Reshaping a minibinder for a DUF4390 protein

The surface this binder covers is a patch of helices and loops on a DUF4390 domain-containing protein from unclassified Porticoccaceae, where small and greasy side chains lie among charged ones. The 79-residue binder faces it with beta strands. Every structure and binding change here is a computer prediction, and none is an experimental observation.

Target sequence, possibly a single domain: MLMATTVLSVEGHGLASASAKIEVRPNRLVELRVQFDFIELLNHGSKVYPLAVVAALPDEKFALLYKEVIKLFDNELKVMLGTKAVVLNKRYPTAQQMFSLLKGQLVDSQFSNPASKLYTYSDRRFFQVLAFDFKLLTAQESSQLKVTFPKELGDIYITYSKPKSSSLHPGESWQPN

Starting binder: GVKITKISENMLLLLFEVEKTEKTEKRKVPVIIEEKDGKLEVNILVMYKDGDKKSFESYSFTVPKNLELAFEKIKKIIN

Backbone model:
């Protein structure tokens, strides 16, 4: 499956934009990956917490902030198949894992751009991915799919794919349609 | 040097700039000082680079509400 190697891309090279990739696999598994700026999401509203502030927090305080992000998705990400609500399998990193990624990005930023000012540490671009999956009863149900995203993500670019698979006998040719 | 930014009513972000004498590599050390219950809670993120290896360590401590005391301890940790 080539979809696992596809890099999500957004118009404007990910500037403050969220994106989602929805893949319908042949075995009726639907994978949903939502990419967003974690720091910008934490700062929804009038406050701005720079990456450096978040990275320097005690573990317990970071875990509380991360819990709020997870709660937002738990409450506001909704998947419907027609009129039926879908129960998602949620694949969230632990708070410890997410915190380590955030600190690692700050380290990389500091040593990749040593002339940078404090504002590069307030980088709103800590892009992270939350992954979800669920199973269709039939392949045809994918046409009834409706996904509603948290409003706090702002504009979101959607990539939807439903790969086709087929077997060829010797001498047969393949065409995309 | 140090750059101080007020994040909120009770929270300061300090960026210390520490020069490494062995290789003249500069690095920034973010420090949060938060006032809570009449005390200062201090959190420090120290970042390292040794060749291609990058790592970090976090430090925390609490002091009475006295910024000079906080700065003294911060400097002992980052130097």
């Amino acid at each position: 499956m080539l979809m696992a190697t596809t890099v999500l891309s957004v118009e404007g090279h990910g500037l403050a934009s969220a994106s989602a990739k929805i893949e319908v696999r042949p075995n009726r598994l639907v994978e949903l990956r939502v990419q967003f700026d974690f720091i910008e999401l934490l700062n929804h509203g009038s406050k701005v917490y720079p990456l450096a502030v978040v990275a320097a927090l005690p573990d317990e305080k970071f875990a509380l902030l991360y819990k709020e992000v997870i709660k937002l998705f738990d409450n506001e990400l909704k998947v419907m198949l027609g009129t039926k609500a879908v129960v998602l399998n949620k694949r969230y990193p632990t708070a410890q894992q997410m915190f380590s990624l955030l600190k690692g990005q700050l380290v990389d930023s500091q040593f990749s751009n040593p002339a940078s000012k404090l504002y590069t540490y307030s980088d709103r671009r800590f892009f992270q991915v939350l992954a979800f999956d669920f199973k269709l009863l039939t392949a045809q149900e994918s046409s009834q799919l409706k996904v509603t995203f948290p409003k706090e993500l702002g504009d979101i670019y959607i990539t939807y794919s439903k790969p086709k698979s087929s077997s060829l006998h010797p001498g047969e040719s393949w065409q995309p349609n | 040097g140090v750059k101080i930014t007020k994040i909120s009513e009770n929270m300061l972000l300090l960026l210390f700039e520490v020069e490494k004498t062995e290789k003249t590599e500069k690095r920034k050390v973010p420090v949060i000082i938060e006032e809570k219950d009449g005390k200062l809670e201090v959190n420090i993120l120290v970042m390292y680079k040794d060749g291609d290896k990058k790592s970090f360590e976090s430090y925390s401590f609490t002091v009475p509400k006295n910024l000079e005391l906080a700065f003294e301890k911060i400097k002992k940790i980052i130097n």

Each mutant is built from the running best, initially the starting binder, and compared with it. Swapped residues always belong to the binder, and the residues they touch belong to the target.

1. The first mutant combines P30K, L45W and S55N. Leu45, on strand 4, rests against target Ala55 and Lys103, while Pro30 grazes Ala52, Ala56 and Leu106, and Ser55 grazes Val107. The trio is predicted to weaken binding greatly. No reliable pose emerges; tryptophan may be too bulky for leucine's place.

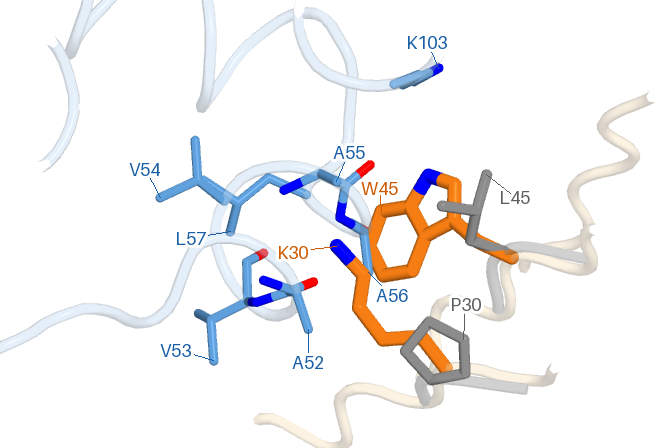
P30K and L45W overlaid on the earlier pose near Ala52, Ala55 and Lys103, with old side chains gray, new ones orange and target residues blue. Here and below, any dashes link polar atoms that lie close in one sampled model; the discussion ignores those that don't recur across predictions.

2. L45Y changes the same leucine, alongside E41K and S55T, where the old residues only brush Lys61 and Val107, respectively. Binding is predicted to weaken sharply. The placement is uncertain, but a ring could crowd Ala55, and the new lysine could repel Lys61.

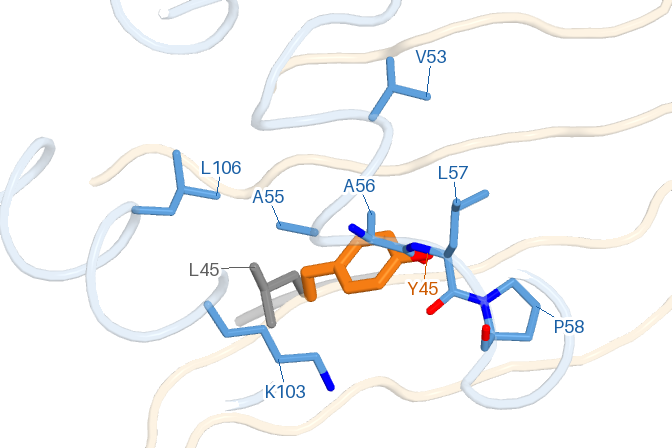
L45Y overlaid on the earlier pose near target Ala55, Ala56 and Lys103.

3. L45Y now pairs with Y48F, which removes a hydroxyl from a tyrosine at the fringe of Val107 and Phe111. This too is predicted to weaken binding greatly, leaving no dependable pose. With so mild a companion swap, suspicion falls on position 45.

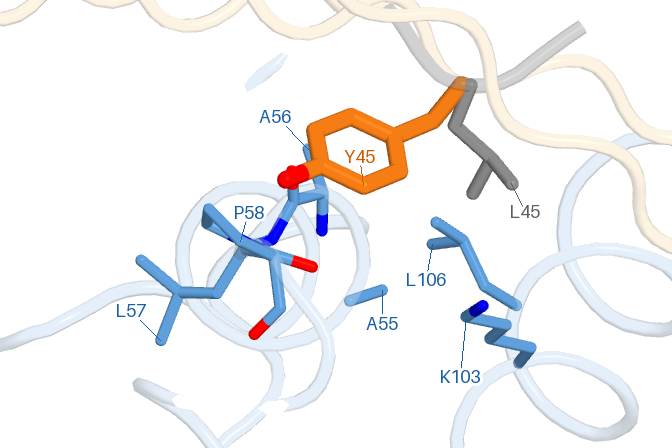
L45Y overlaid on the earlier pose near target Ala55, Lys103 and Leu106.

4. L45I replaces the leucine on Ala55 and Lys103 with its isomer, and R27H replaces an arginine that skims Gln110. The pair is predicted to weaken binding. The pose is unresolved, but isoleucine branches closer to the backbone, so shape may matter as well as size.

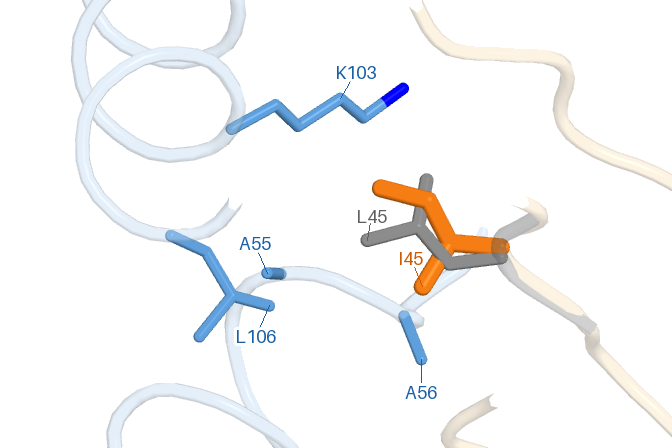
L45I overlaid on the earlier pose near target Ala55, Ala56 and Lys103.

5. L13D and F56M alter two hydrophobic contacts: Leu13 on Val53, and strand 5's Phe56 on Ser100, Lys103 and Val107. The mutant is predicted to weaken binding, and it finds no convincing placement. Burying a charge beside valine is probably costly, as may be losing the flat ring.

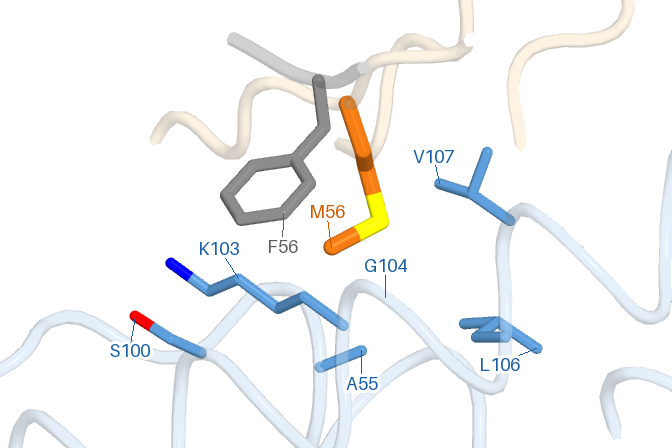
F56M near target Ser100, Lys103 and Val107.

6. R27L and I32Q both fall on strand 3, where Arg27 skims Gln110 and Ile32 lies against Val53 and Ala56. Predicted binding hardly changes, so neither is kept. Leu27 settles on Gln110 and Phe111, while polar Gln32 only grazes its neighbors; gain and loss may cancel.

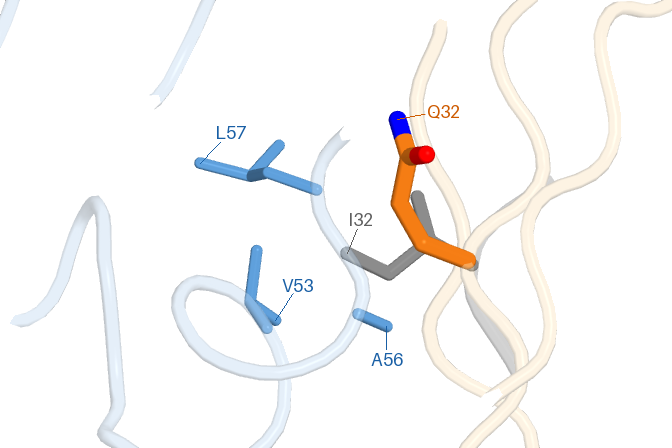
I32Q near target Val53, Ala56 and Leu57.

7. T5F, K28Y and P30F introduce three rings. Thr5 has no lasting contact, Lys28 hydrogen-bonds through its backbone to Gln110, and Pro30 grazes Ala52, Ala56 and Leu106. The swaps are predicted to leave binding about level and are dropped. Phe5 reaches Tyr119, Tyr28 meets Gln110 and Phe111, and Phe30 meets Ala52, Leu106 and Gln110. However, the binder shifts and its Leu13 leaves Val53, perhaps offsetting the new packing.

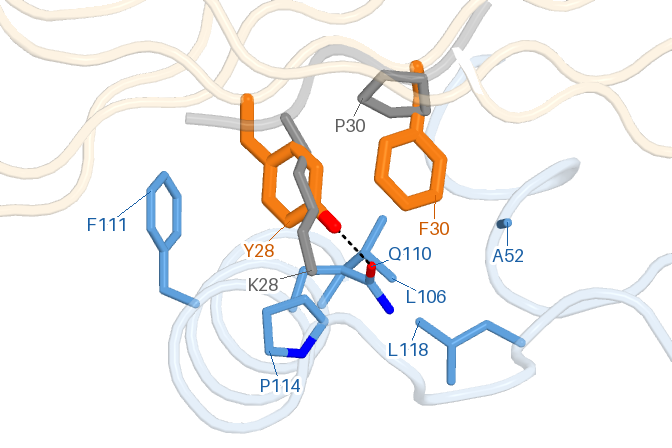
K28Y and P30F near target Ala52, Leu106, Gln110 and Phe111, with the old binder overlaid on the new pose.

8. L15K replaces a leucine lying on Leu118, and K54L replaces a lysine that rests on Val107 and forms a salt bridge with Asp108. Little change in binding is predicted, and the running best stands. Lys15 merely brushes Ala52, while Leu54 packs against Val107, Asp108 and Phe111, which may repay the lost contacts.

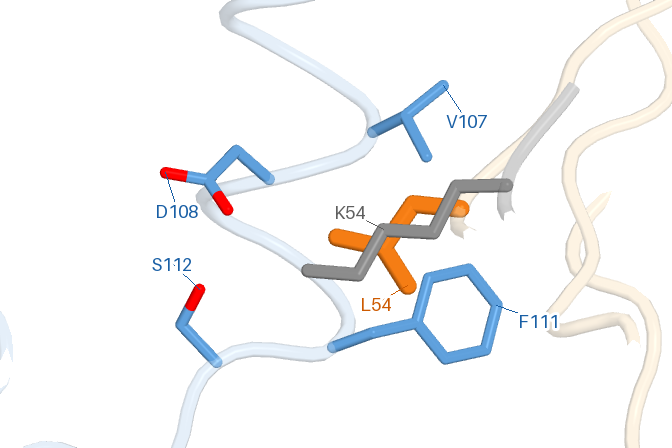
K54L near target Val107, Asp108 and Phe111.

9. N43L and L45I change strand 4, where Asn43 sits on Pro58 and Leu45 on Ala55 and Lys103. Together they are predicted to weaken binding severely. No trustworthy pose results. The loss exceeds that of the earlier L45I mutant, hinting that Asn43 matters too.

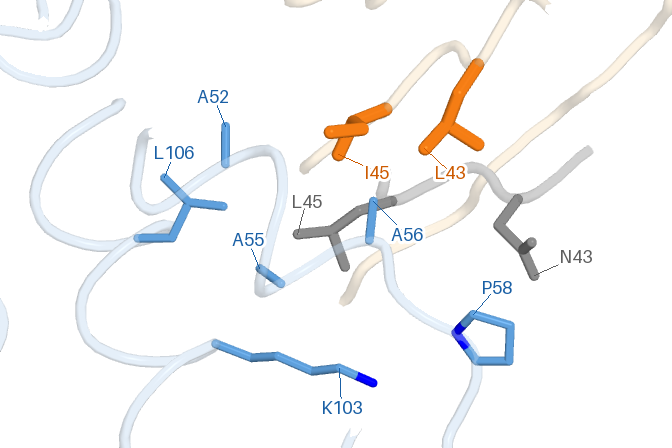
N43L and L45I near target Ala55, Pro58 and Lys103.

10. This mutant carries P30A, D50N and F56W. Pro30 lightly touches Ala52, Ala56 and Leu106, Asp50 has no stable partner, and Phe56 covers Ser100, Lys103 and Val107. The set is predicted to strengthen binding greatly and becomes the running best. Trp56 keeps those contacts and adds Gly104, whose lack of a side chain plausibly leaves room for a broader ring. Ala30 and Asn50 make little or no contact, but the binder's Lys28 now packs on Gln110 and Phe111. No swap can take sole credit.

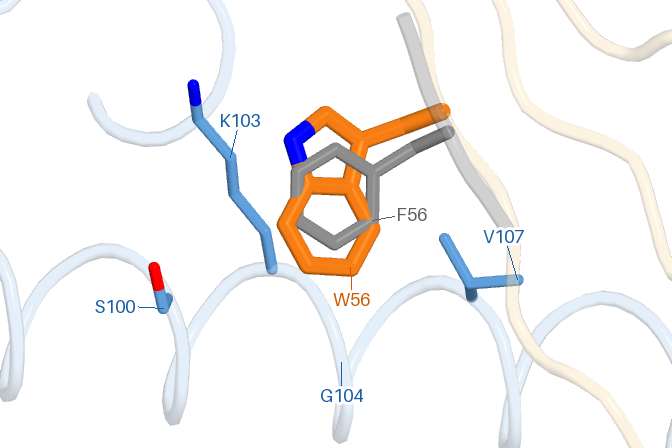
F56W near target Ser100, Lys103, Gly104 and Val107.

11. L45M and Y48A come next. Leu45 now touches Ala56 as well as Ala55 and Lys103, and Tyr48 skims Val107 and Phe111. The pair is predicted to weaken binding heavily, with no reliable pose. Flexible methionine may fit less snugly, and losing the tyrosine could unsettle the binder's sheet.

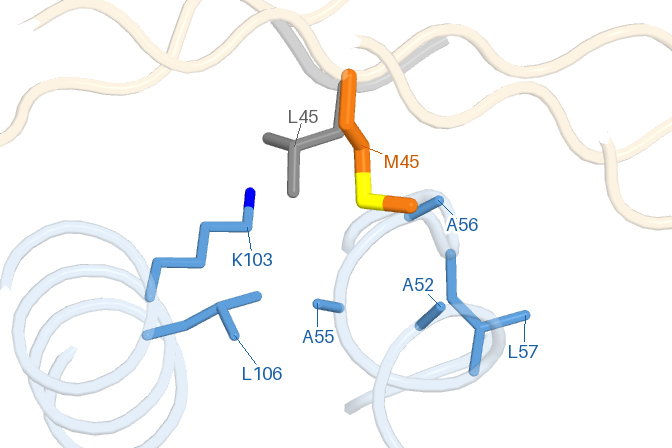
L45M overlaid on the earlier pose near target Ala55, Ala56 and Lys103.

12. L15A trims the leucine on Leu118, and K26E reverses a charge at the edge of Phe111. Binding is predicted to weaken markedly. The binder shifts: Ala15 lands on Gln110 and Phe111, Glu26 has no steady partner, and the binder's Lys28 loses Gln110. Leu15 may help hold the pose, although lysine there was tolerated in mutant 8.

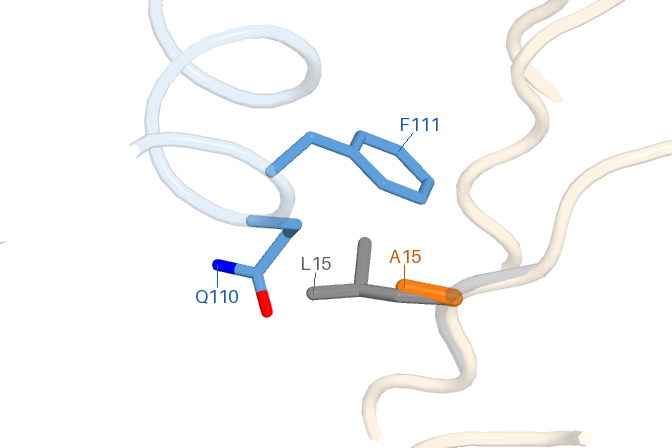
L15A near target Gln110 and Phe111, with the old binder overlaid on the new pose.

13. E34R changes a glutamate salt-bridged to Lys61, and N43L changes the asparagine on Pro58. The mutant is predicted to weaken binding greatly. Its placement is unclear, but arginine would turn attraction to Lys61 into repulsion, and N43L may add to the cost.

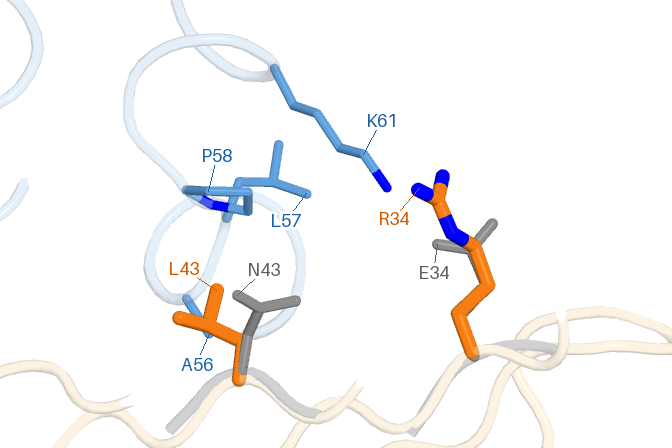
E34R and N43L overlaid on the earlier pose near target Pro58 and Lys61.

14. K28R and L45K follow. Lys28 hydrogen-bonds to the backbone of Gln110 and leans on Phe111, while Leu45 lies on Ala55, Ala56 and Lys103. These swaps are predicted to weaken binding steeply, and no credible pose appears. A positive charge probably suits neither the alanines nor Lys103.

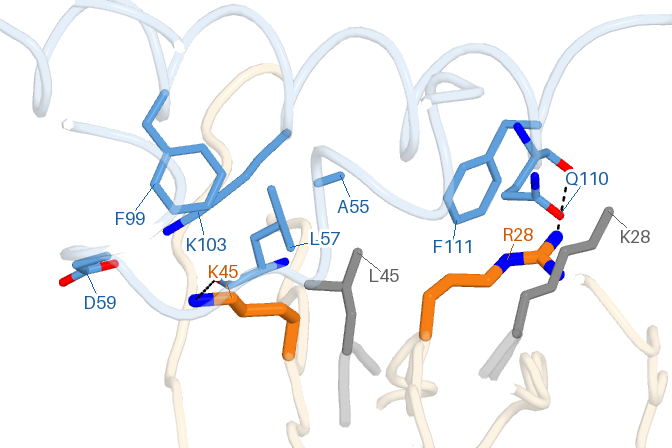
K28R and L45K near target Ala55, Lys103, Gln110 and Phe111.

15. A30T and Y48L accompany L45Y. Ala30 brushes Ala52 and Ala56, Tyr48 brushes Val107 and Phe111, and Leu45 keeps its three partners. Binding is predicted to weaken greatly, without a settled pose. Tyr45 is the likeliest cause, having fared poorly with different companions.

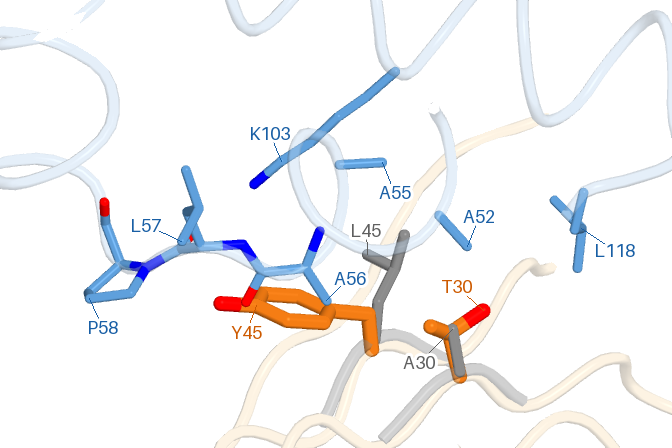
A30T and L45Y overlaid on the earlier pose near target Ala52, Ala55 and Lys103.

16. L45A shortens the leucine on Ala55, Ala56 and Lys103, and K54I replaces a lysine lying along Gly104, Val107 and Asp108. The pair is predicted to weaken binding substantially. No firm pose is found. Since leucine was tolerated at 54, a gap left by Ala45 seems the likelier problem.

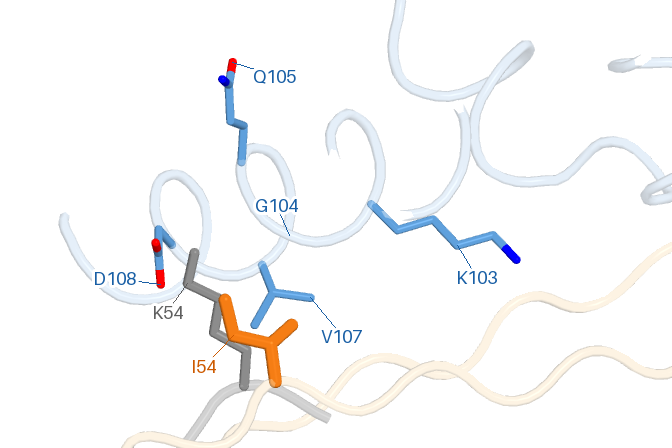
K54I near target Gly104, Val107 and Asp108.

17. T5I, on strand 1, and E17P, in a loop, replace residues with no lasting target contact. This mutant is predicted to strengthen binding and becomes the running best. Ile5 reaches Tyr119, though Phe5 did so earlier without a net gain. Pro17 has no steady partner but may stiffen the loop, as the binder's Val18 and Lys26 now pack on Phe111. Some contact with Val53 and Ala56 is lost.

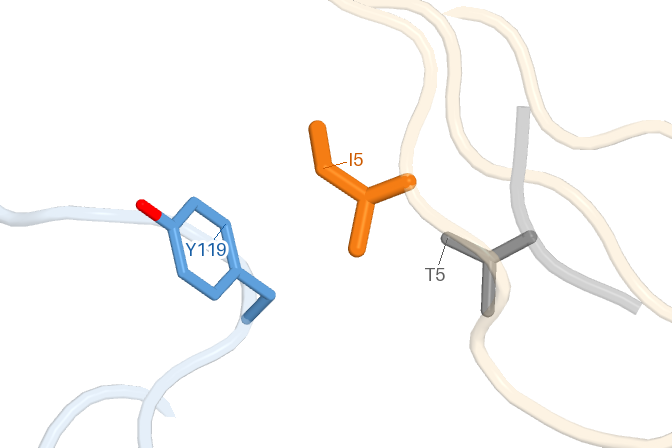
T5I near target Tyr119.

18. K26R changes the lysine on Phe111, and A30I enlarges an alanine that now lacks a steady partner. The swaps are predicted to strengthen binding, and both are kept. Arg26 stays on Phe111, where its flat, charged tip may suit the ring. Ile30 reaches Leu118, and the binder's Leu13 and Ile32 gain Ala52, suggesting fuller hydrophobic packing.

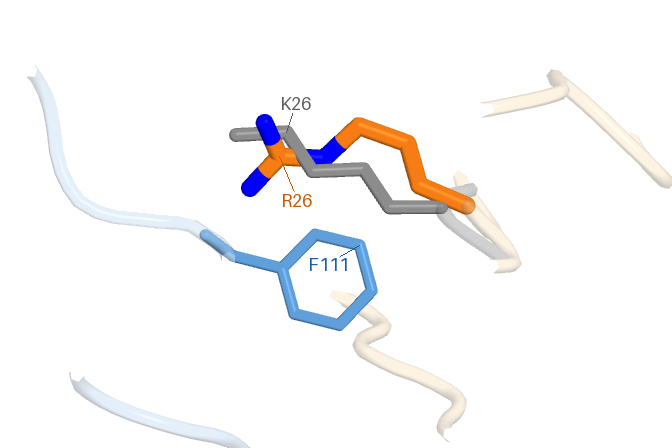
K26R near target Phe111.

That last mutant is the overall best. It differs from the start by T5I, E17P, K26R, P30I, D50N and F56W, has a confidently modelled interface, and is predicted to bind far more strongly.

Final binder: GVKIIKISENMLLLLFPVEKTEKTERRKVIVIIEEKDGKLEVNILVMYKNGDKKSWESYSFTVPKNLELAFEKIKKIIN

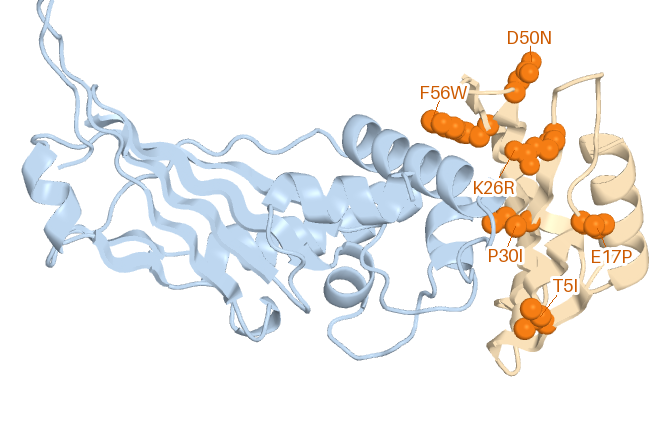
The final complex, with the target pale blue, the binder pale orange and side chains that differ from the start as orange spheres.

The predictions favor a hydrophobic center: binder Leu45 on target Ala55 and Ala56, Met47 on Leu106 and Val107, and a broad ring, Trp56, over Gly104 and its neighbors. Beside it, they favor aliphatic side chains at binder positions 13, 15, 30 and 32 to cover target Ala52, Val53 and Leu118. Target Phe111 accepts binder Val18 and the long side chains of Arg26 and Lys28. At the rim, the final model pairs binder Lys49 and Lys54 with target Asp108, and binder Glu41 with target Lys61, while binder Asn43 rests on target Pro58.

Above all, the predictions argue against replacing binder Leu45: every mutant that does so is predicted to weaken binding, although none changes it alone. More tentatively, they disfavor leucine at binder position 43, an acid against target Val53, and added positive charge facing target Lys61.